# A nanobody against the small subunit of molybdopterin converting factor

Our starting design was a nanobody modelled against the small subunit of molybdopterin converting factor from Chloracidobacterium, with its CDR2 lying across the target's strands.

Target sequence: MAVTIELSSVYLPLTDNQRAVTVEATTVGEALRKLTEKYTKLSKEIYNGRGLRQPSVSIYVNSRDINTLDDINTRLENGDVVTVVPSVGWKRPYGTI

Starting nanobody: ELQLVESGGGLVQAGGSLTVSCAASGDVSNIYVMGWSRQAPGKERELVAEIFRTGIIFYADTVKGRFTISRDNAKNTLYLQMNSLKPEDTAMYYCAAAERRRSGTFTVHWGQGTQVTVSG

Computed backbone of the complex, before any changes:
């Protein structure tokens, strides 16, 4: 499954100014793992020290928040867009950089 | 090619409102996100707000609740409605659009900016 991960501009310093990445993945969790393997600095923004997804990051498949789906186990289809943004109302460290 | 032209900047008193616009022309079919950034004198450019083609919106904490980003797809125009303006909002406001190219690479296009000055 070829999927596109689109990133908020706030993450550009952590991704060498790449706004989007195409990965082969069948679940959201697999897509995020491949993203953070490519951009290791982004890992701390997405995961805590126990490997759980940070509440400060919101993730969508197309236009739907994965909290309304199967979270990281949400299945992906070819051509799906995964969007990674800071959570609404959450205090983000990049807003202060 | 793709061009972004901002307009609507000006001088506004603190507490006032202002809308800035960004007209996109050229081939807009591959733009997946548009947004506003601002730069005050002596400071680095900072993201203000962005809206993805999927409709997902992000606001910087400094403007949340005061600013509203929207897009008119028929006119290919991006808007930023700014309410409850503060002197700290004084900056050059830049429109940006991120384009996915056929080569598989991504390009960011910037406008030339529109000045917003908040007095008082």
């Amino acid at each position: 499954m070829a999927v596109t991960i689109e990133l908020s501009s706030v993450y550009l310093p952590l991704t060498d100014n790449q706004r989007a990445v195409t990965v082969e993945a069948t679940t959201v969790g697999e897509a995020l793992r491949k993203l953070t393997e490519k951009y290791t600095k982004l890992s701390k923004e997405i995961y805590n020290g126990r490997g759980l997804r940070q509440p400060s990051v919101s993730i969508y498949v197309n236009s739907r928040d994965i909290n309304t789906l199967d979270d990281i186990n949400t299945r992906l289809e070819n051509g799906d867009v995964v969007t990674v943004v800071p959570s609404v109302g959450w205090k983000r460290p990049y807003g202060t950089i | 090619e793709l061009q972004l032209v901002e307009s609507g900047g000006g001088l506004v008193q603190a507490g006032g409102s202002l809308t800035v616009s960004c007209a996109a022309s050229g081939d807009v079919s591959n733009i997946y996100v548009m947004g506003w950034s601002r730069q005050a004198p002596g400071k680095e450019r900072e993201l203000v707000a962005e809206i993805f083609r999927t409709g997902i919106i992000f606001y910087a904490d400094t403007v949340k609740g005061r600013f509203t980003i929207s897009r008119d797809n028929a006119k290919n125009t991006l808007y930023l409605q700014m309410n409850s303006l503060k002197p700290e909002d004084t900056a050059m406001y830049y429109c940006a659009a991120a384009e996915r190219r056929r080569s598989g690479t991504f390009t960011v296009h910037w406008g030339q900016g529109t000045q917003v000055t908040v007095s008082g």

With each chain numbered sequentially, rather than by an antibody scheme, CDR2 presented F52, T54, I56 and F58 to the target, while its E50 made polar contacts with target S8, S9 and R19. In CDR1, Y32 rested on target E6. In CDR3, A98 and V108 met target R19, and F106 met target A20.

Every structure and binding change here was computed, not measured, and reflects how a prediction model rated each interface. Each candidate carried a mutation in the template, meaning the best nanobody so far, and was compared with it.

## The CDR2 face

We begin with F58N, a variant predicted to bind less strongly. The binder's F58 had rested against target V10 and P86, and with asparagine there the model could not place the nanobody reliably. A small polar amide is presumably a poor substitute for a ring on such a nonpolar patch.

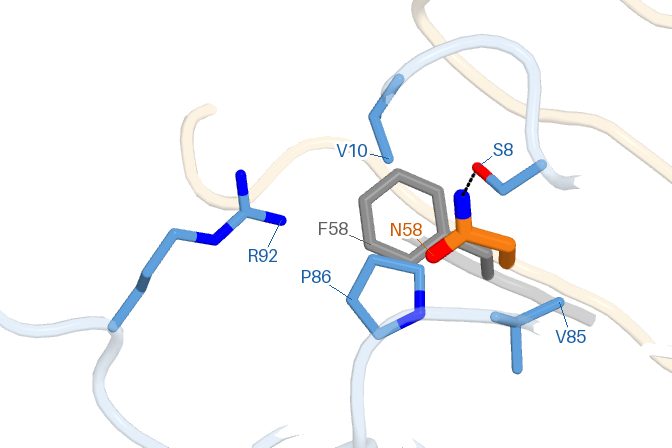
F58N, with the old side chain in gray, the new one in orange, and target residues including V10, V85 and P86 in blue. These views use one predicted model apiece and draw its polar contacts as dashes; the discussion ignores those that don't recur across predictions.

Taken on its own, I56T appeared to disfavor binding in the model. Isoleucine had lain against target Y60 and T83, while the threonine candidate had no dependable position. Threonine keeps the branched shape but is shorter and more polar, so it may cover the tyrosine less well.

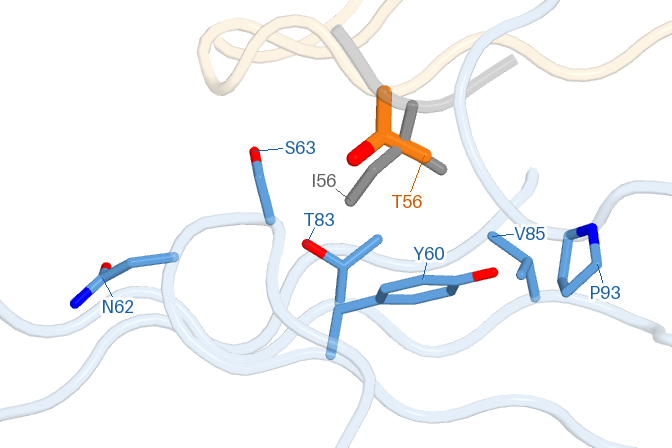
I56T beside target Y60, S63, T83 and V85.

The thing to know about E50Y is that it weakened the predicted interaction. Glutamate had hydrogen-bonded to target S8 and S9, including the S9 backbone, and formed a salt bridge with R19. The candidate's placement was uncertain, but a bulky, neutral ring seems unlikely to reproduce that network.

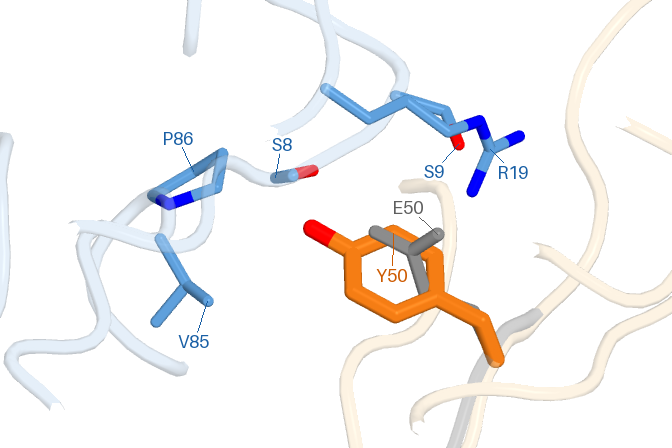
E50Y laid onto the template's pose, near target S8, S9 and R19.

The F52Q variant was expected to bind less strongly. The binder's ring had spanned target E6, L7, T83 and V85, and without it no convincing arrangement emerged. Flexible, polar glutamine probably lacks the flat surface needed to bridge those strands.

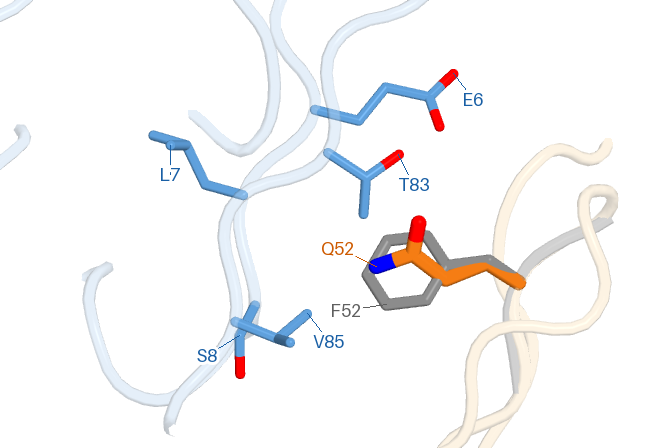
F52Q laid onto the template's pose, with target E6, L7, T83 and V85.

## CDR1 beside target E6

By itself, Y32F appeared to favor binding strongly in the prediction. Tyrosine had contacted target E6, and phenylalanine kept that contact while adding R19 and A20. Removing the hydroxyl may have let the ring settle in without burying a polar group.

Elsewhere, binder R45, T54 and D61 picked up target T96, V81 and G89, respectively, while CDR3's A98, F106 and V108 lost their original contacts. The gain may therefore involve more than the ring. Y32F became the template.

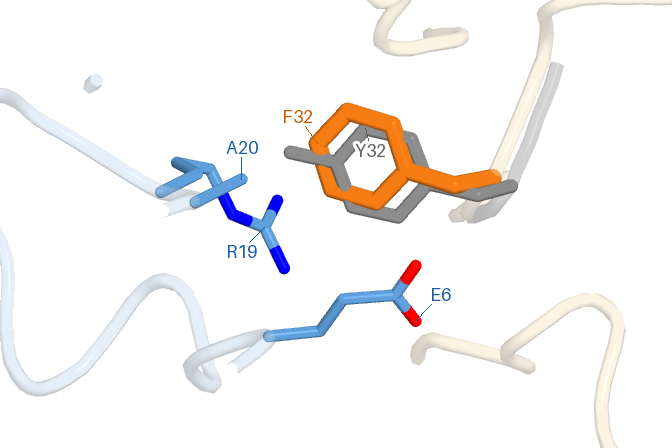
Y32F beside target E6, R19 and A20.

## CDR2 near the target's N62 loop

The point about T54I is that it greatly weakened the modelled interaction. Threonine had touched target N62 and V81, whereas isoleucine left the nanobody's position in doubt. Extra hydrocarbon might seem attractive beside a valine, but this spot may be short of room, or may prefer a hydroxyl near the asparagine.

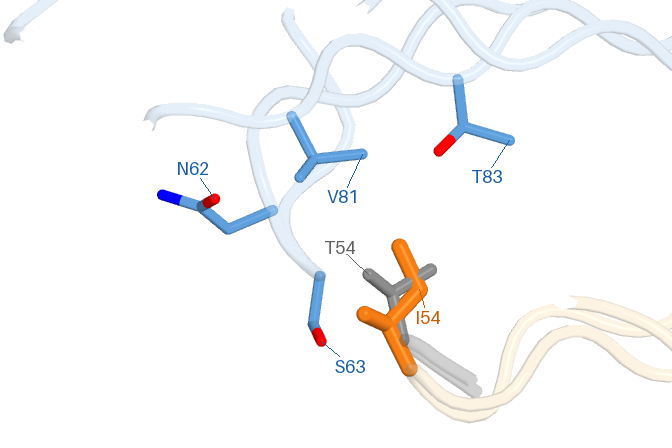
T54I among target N62, S63, V81 and T83.

The T54S variant was predicted to bind less strongly. Serine only grazed target N62 and S63 and no longer reached V81. Binder I56 also lost target S63, and the contacts gained by binder R45 and D61 disappeared. Together with the isoleucine result, this suggests that threonine's methyl group supplied useful packing in a side chain still small enough to fit.

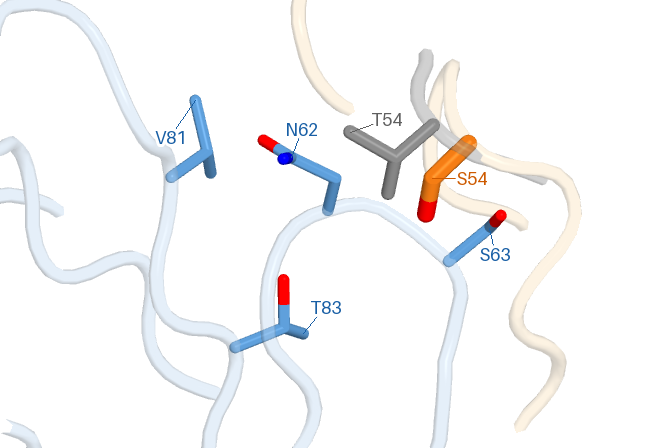
T54S with target N62, S63, V81 and T83.

Tried again, now alongside F32, I56T appeared to disfavor modelled binding heavily. In this template isoleucine met target Y60, S63, T83 and V85, and threonine kept all but S63. Binder T54 gained a hydrogen bond to the target's N62 backbone, but binder R45 and R100 lost target T96 and A20, respectively. The new bond apparently could not make up for thinner packing.

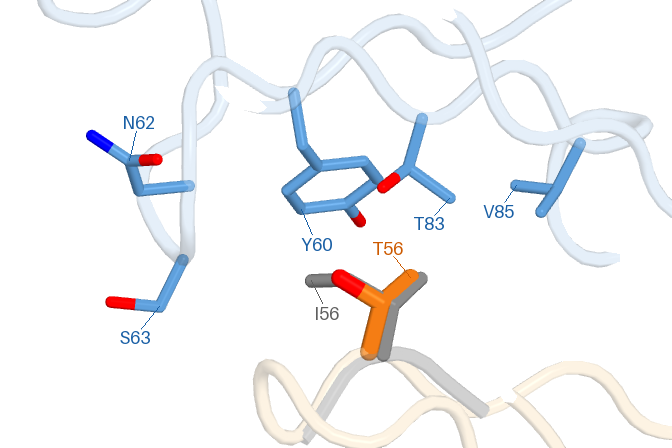
I56T beside target Y60, N62, S63, T83 and V85.

## CDR2 across the target's strands and serines

What matters about F52V is that it sharply weakened the predicted interaction. Phenylalanine had still covered target E6, L7, T83 and V85, and the valine candidate could not be placed with confidence. Being hydrophobic was apparently not enough without the ring's reach.

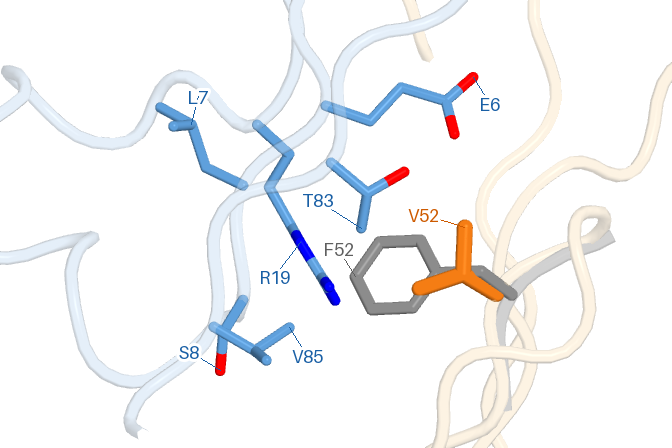
F52V overlaid on the template's pose, near target E6, L7, T83 and V85.

The F52W variant was computed to bind far less strongly. Tryptophan offered the same strands a larger aromatic surface, yet produced no trustworthy complex. With glutamine, valine and tryptophan all losing ground, we can infer a site closely matched to phenylalanine's size and shape.

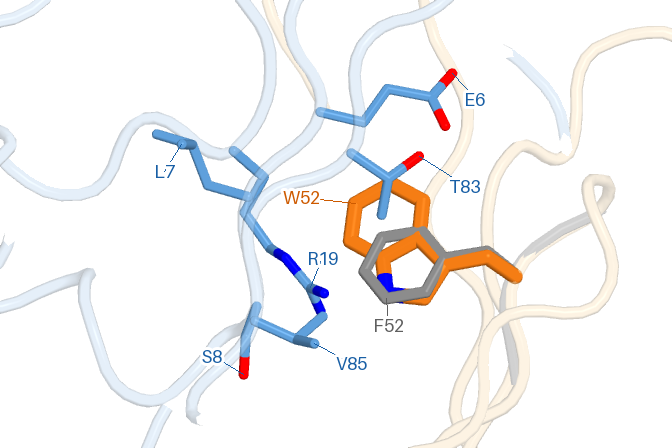
F52W overlaid on the template's pose, with target E6, L7, T83 and V85.

On its own, E50Q appeared to disfavor binding strongly in the model. Glutamate had bonded to target S8 and the S9 backbone and paired with R19, while glutamine gave no settled arrangement. The two are nearly the same size, which points to the carboxylate, through either its charge or its ability to accept hydrogen bonds.

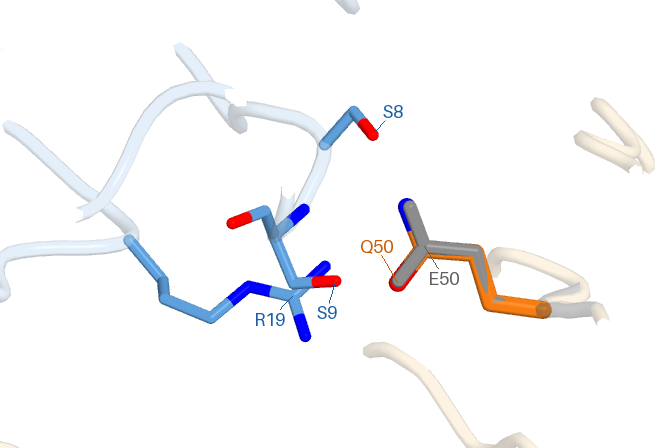
E50Q laid onto the template's pose, beside target S8, S9 and R19.

The thing to know about I56S is that it greatly weakened the computed interaction. Isoleucine's contacts with target Y60, S63, T83 and V85 gave way to an unreliable complex. Serine has even less hydrocarbon than threonine, so the result fits a need for nonpolar bulk.

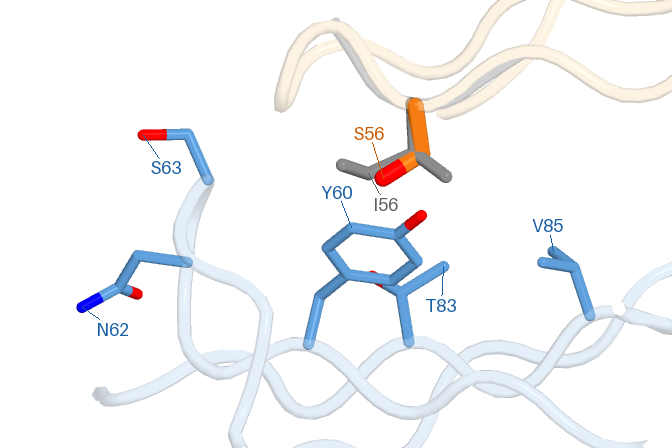
I56S superimposed on the template's pose, near target Y60, S63, T83 and V85.

The I56K variant was expected to bind much less strongly. Lysine had length to offer, but brought a charge to the uncharged patch that isoleucine had covered, and its contacts could not be read with confidence. Every replacement here was consistent with a preference for a compact hydrophobic side chain.

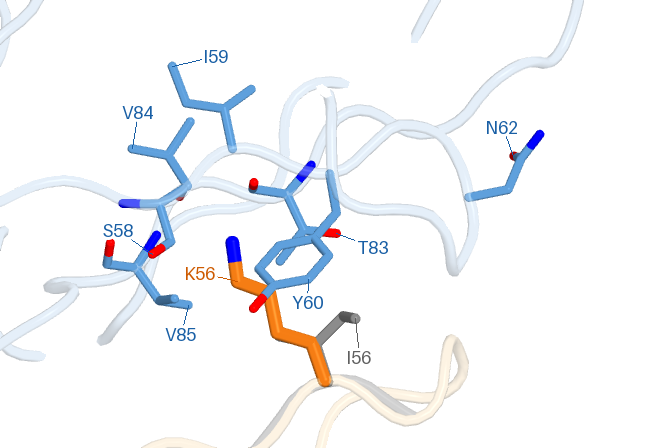
I56K superimposed on the template's pose, with target residues including S58, Y60, T83 and V85.

## CDR1 and CDR3 around target R19

Taken alone, V33Y appeared to favor binding in the prediction. Valine had only brushed target R19, whereas tyrosine lay against it and hydrogen-bonded to both S9 and R19. Its longer reach and polar tip plausibly suited this spot.

The nanobody also shifted. Its framework L47 met target S9 and its F106 regained target A20, while its E50 lost the salt bridge to R19. Binder R45 and D61 let go of target T96 and G89. V33Y joined Y32F in the template.

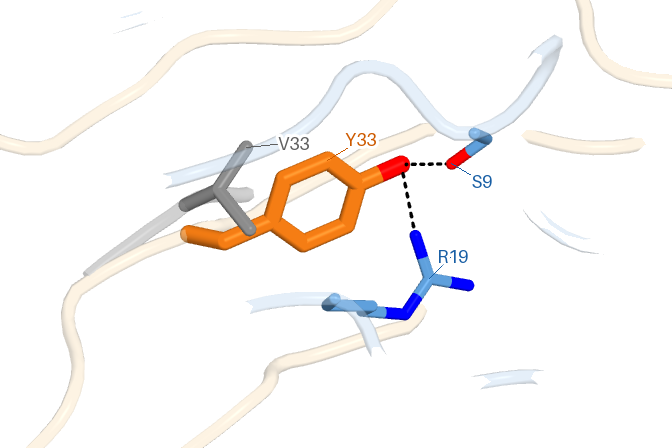
V33Y beside target S9 and R19.

As for the reversion F32Y, it severely weakened the modelled interaction. Phenylalanine had sat against target E6, R19 and A20, and restoring the hydroxyl left the binding position unresolved. The preference for a plain ring thus held with either valine or tyrosine next door.

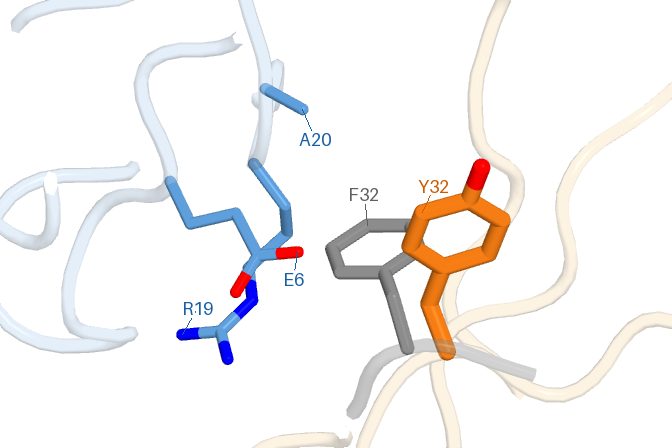
F32Y with target E6, R19 and A20.

The F106E variant was predicted to bind far more strongly. Phenylalanine had leaned on target A20 and V21. Glutamate instead lay along Q18 and R19, hydrogen-bonded to the backbone of R19 and A20, and formed a salt bridge with R19. A carboxylate can engage both backbone amides and an arginine, which probably explains its advantage over the ring.

Nearby, binder R100 gained contact with target A20 and a hydrogen bond to T22, while binder Y33 lost its hydrogen bond to R19. Target V85 passed from the binder's F52 to its F58. F106E was carried into the template.

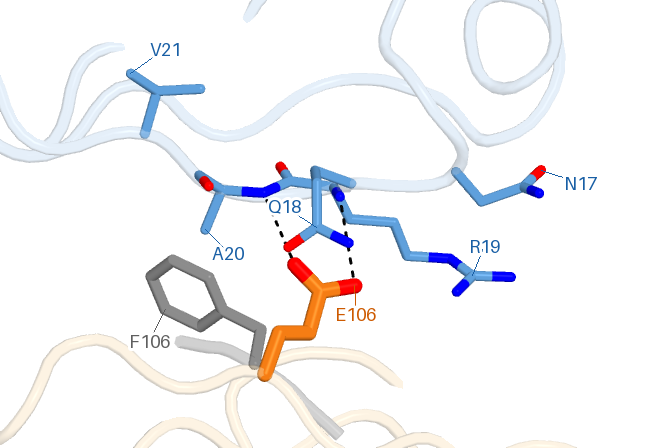
F106E alongside target N17, Q18, R19, A20 and V21.

## The target's S8 and S9

In isolation, E50L appeared to disfavor predicted binding strongly. Glutamate had still hydrogen-bonded to target S8 and S9, including the S9 backbone. Leucine's side chain cannot make such bonds, and the model found no reliable placement. Since E50 had already lost its salt bridge in this template, the serine network seems important in its own right.

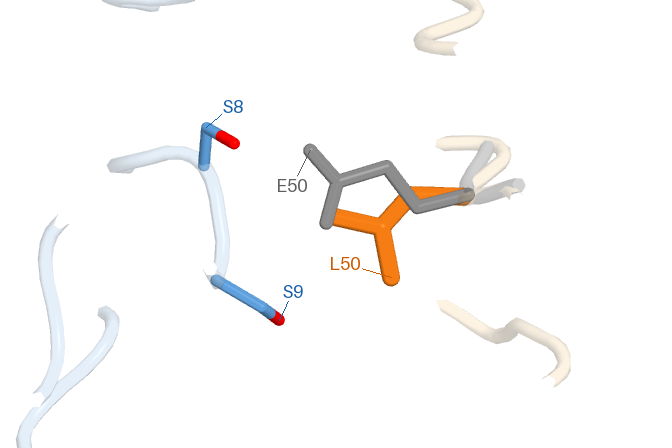
E50L laid onto the template's pose, beside target S8 and S9.

## The whole interface

The best design overall was Y32F/V33Y/F106E, which had a confidently modelled interface and was predicted to bind far more strongly than the starting nanobody.

Final sequence: ELQLVESGGGLVQAGGSLTVSCAASGDVSNIFYMGWSRQAPGKERELVAEIFRTGIIFYADTVKGRFTISRDNAKNTLYLQMNSLKPEDTAMYYCAAAERRRSGTETVHWGQGTQVTVSG

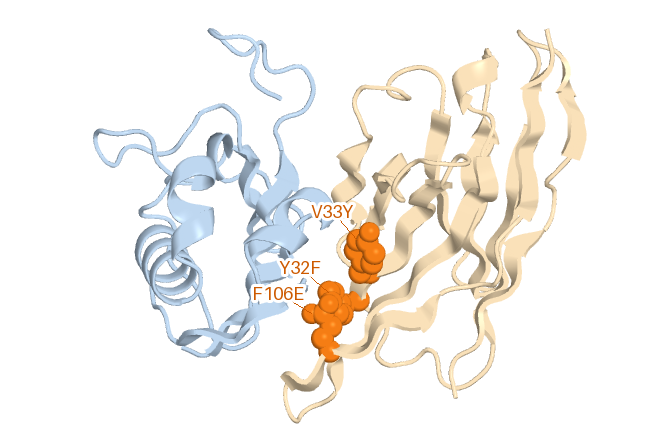
The final complex, with the target in pale blue, the binder in pale orange and the Y32F/V33Y/F106E side chains as orange spheres.

So what does this target want from a binder? In CDR2, the predictions favored the side chains we began with: glutamate at 50 to hydrogen-bond with target S8 and S9, phenylalanine at 52 across the strands, small, branched threonine at 54 beside target N62 and V81, nonpolar isoleucine at 56 against target Y60, and phenylalanine at 58 over target P86.

The predicted gains came around target R19. There the model preferred a plain aromatic ring at binder position 32, a tyrosine at 33 that also reached target S9, and a glutamate at 106 that engaged both the arginine and the nearby backbone.

The predictions argued against removing the carboxylate at 50, resizing the side chains at 52 or 54, putting polar residues at 56 or 58, and restoring the hydroxyl at 32. Many of those candidates had uncertain structures, so the preferences are better supported than the atomic explanations for them.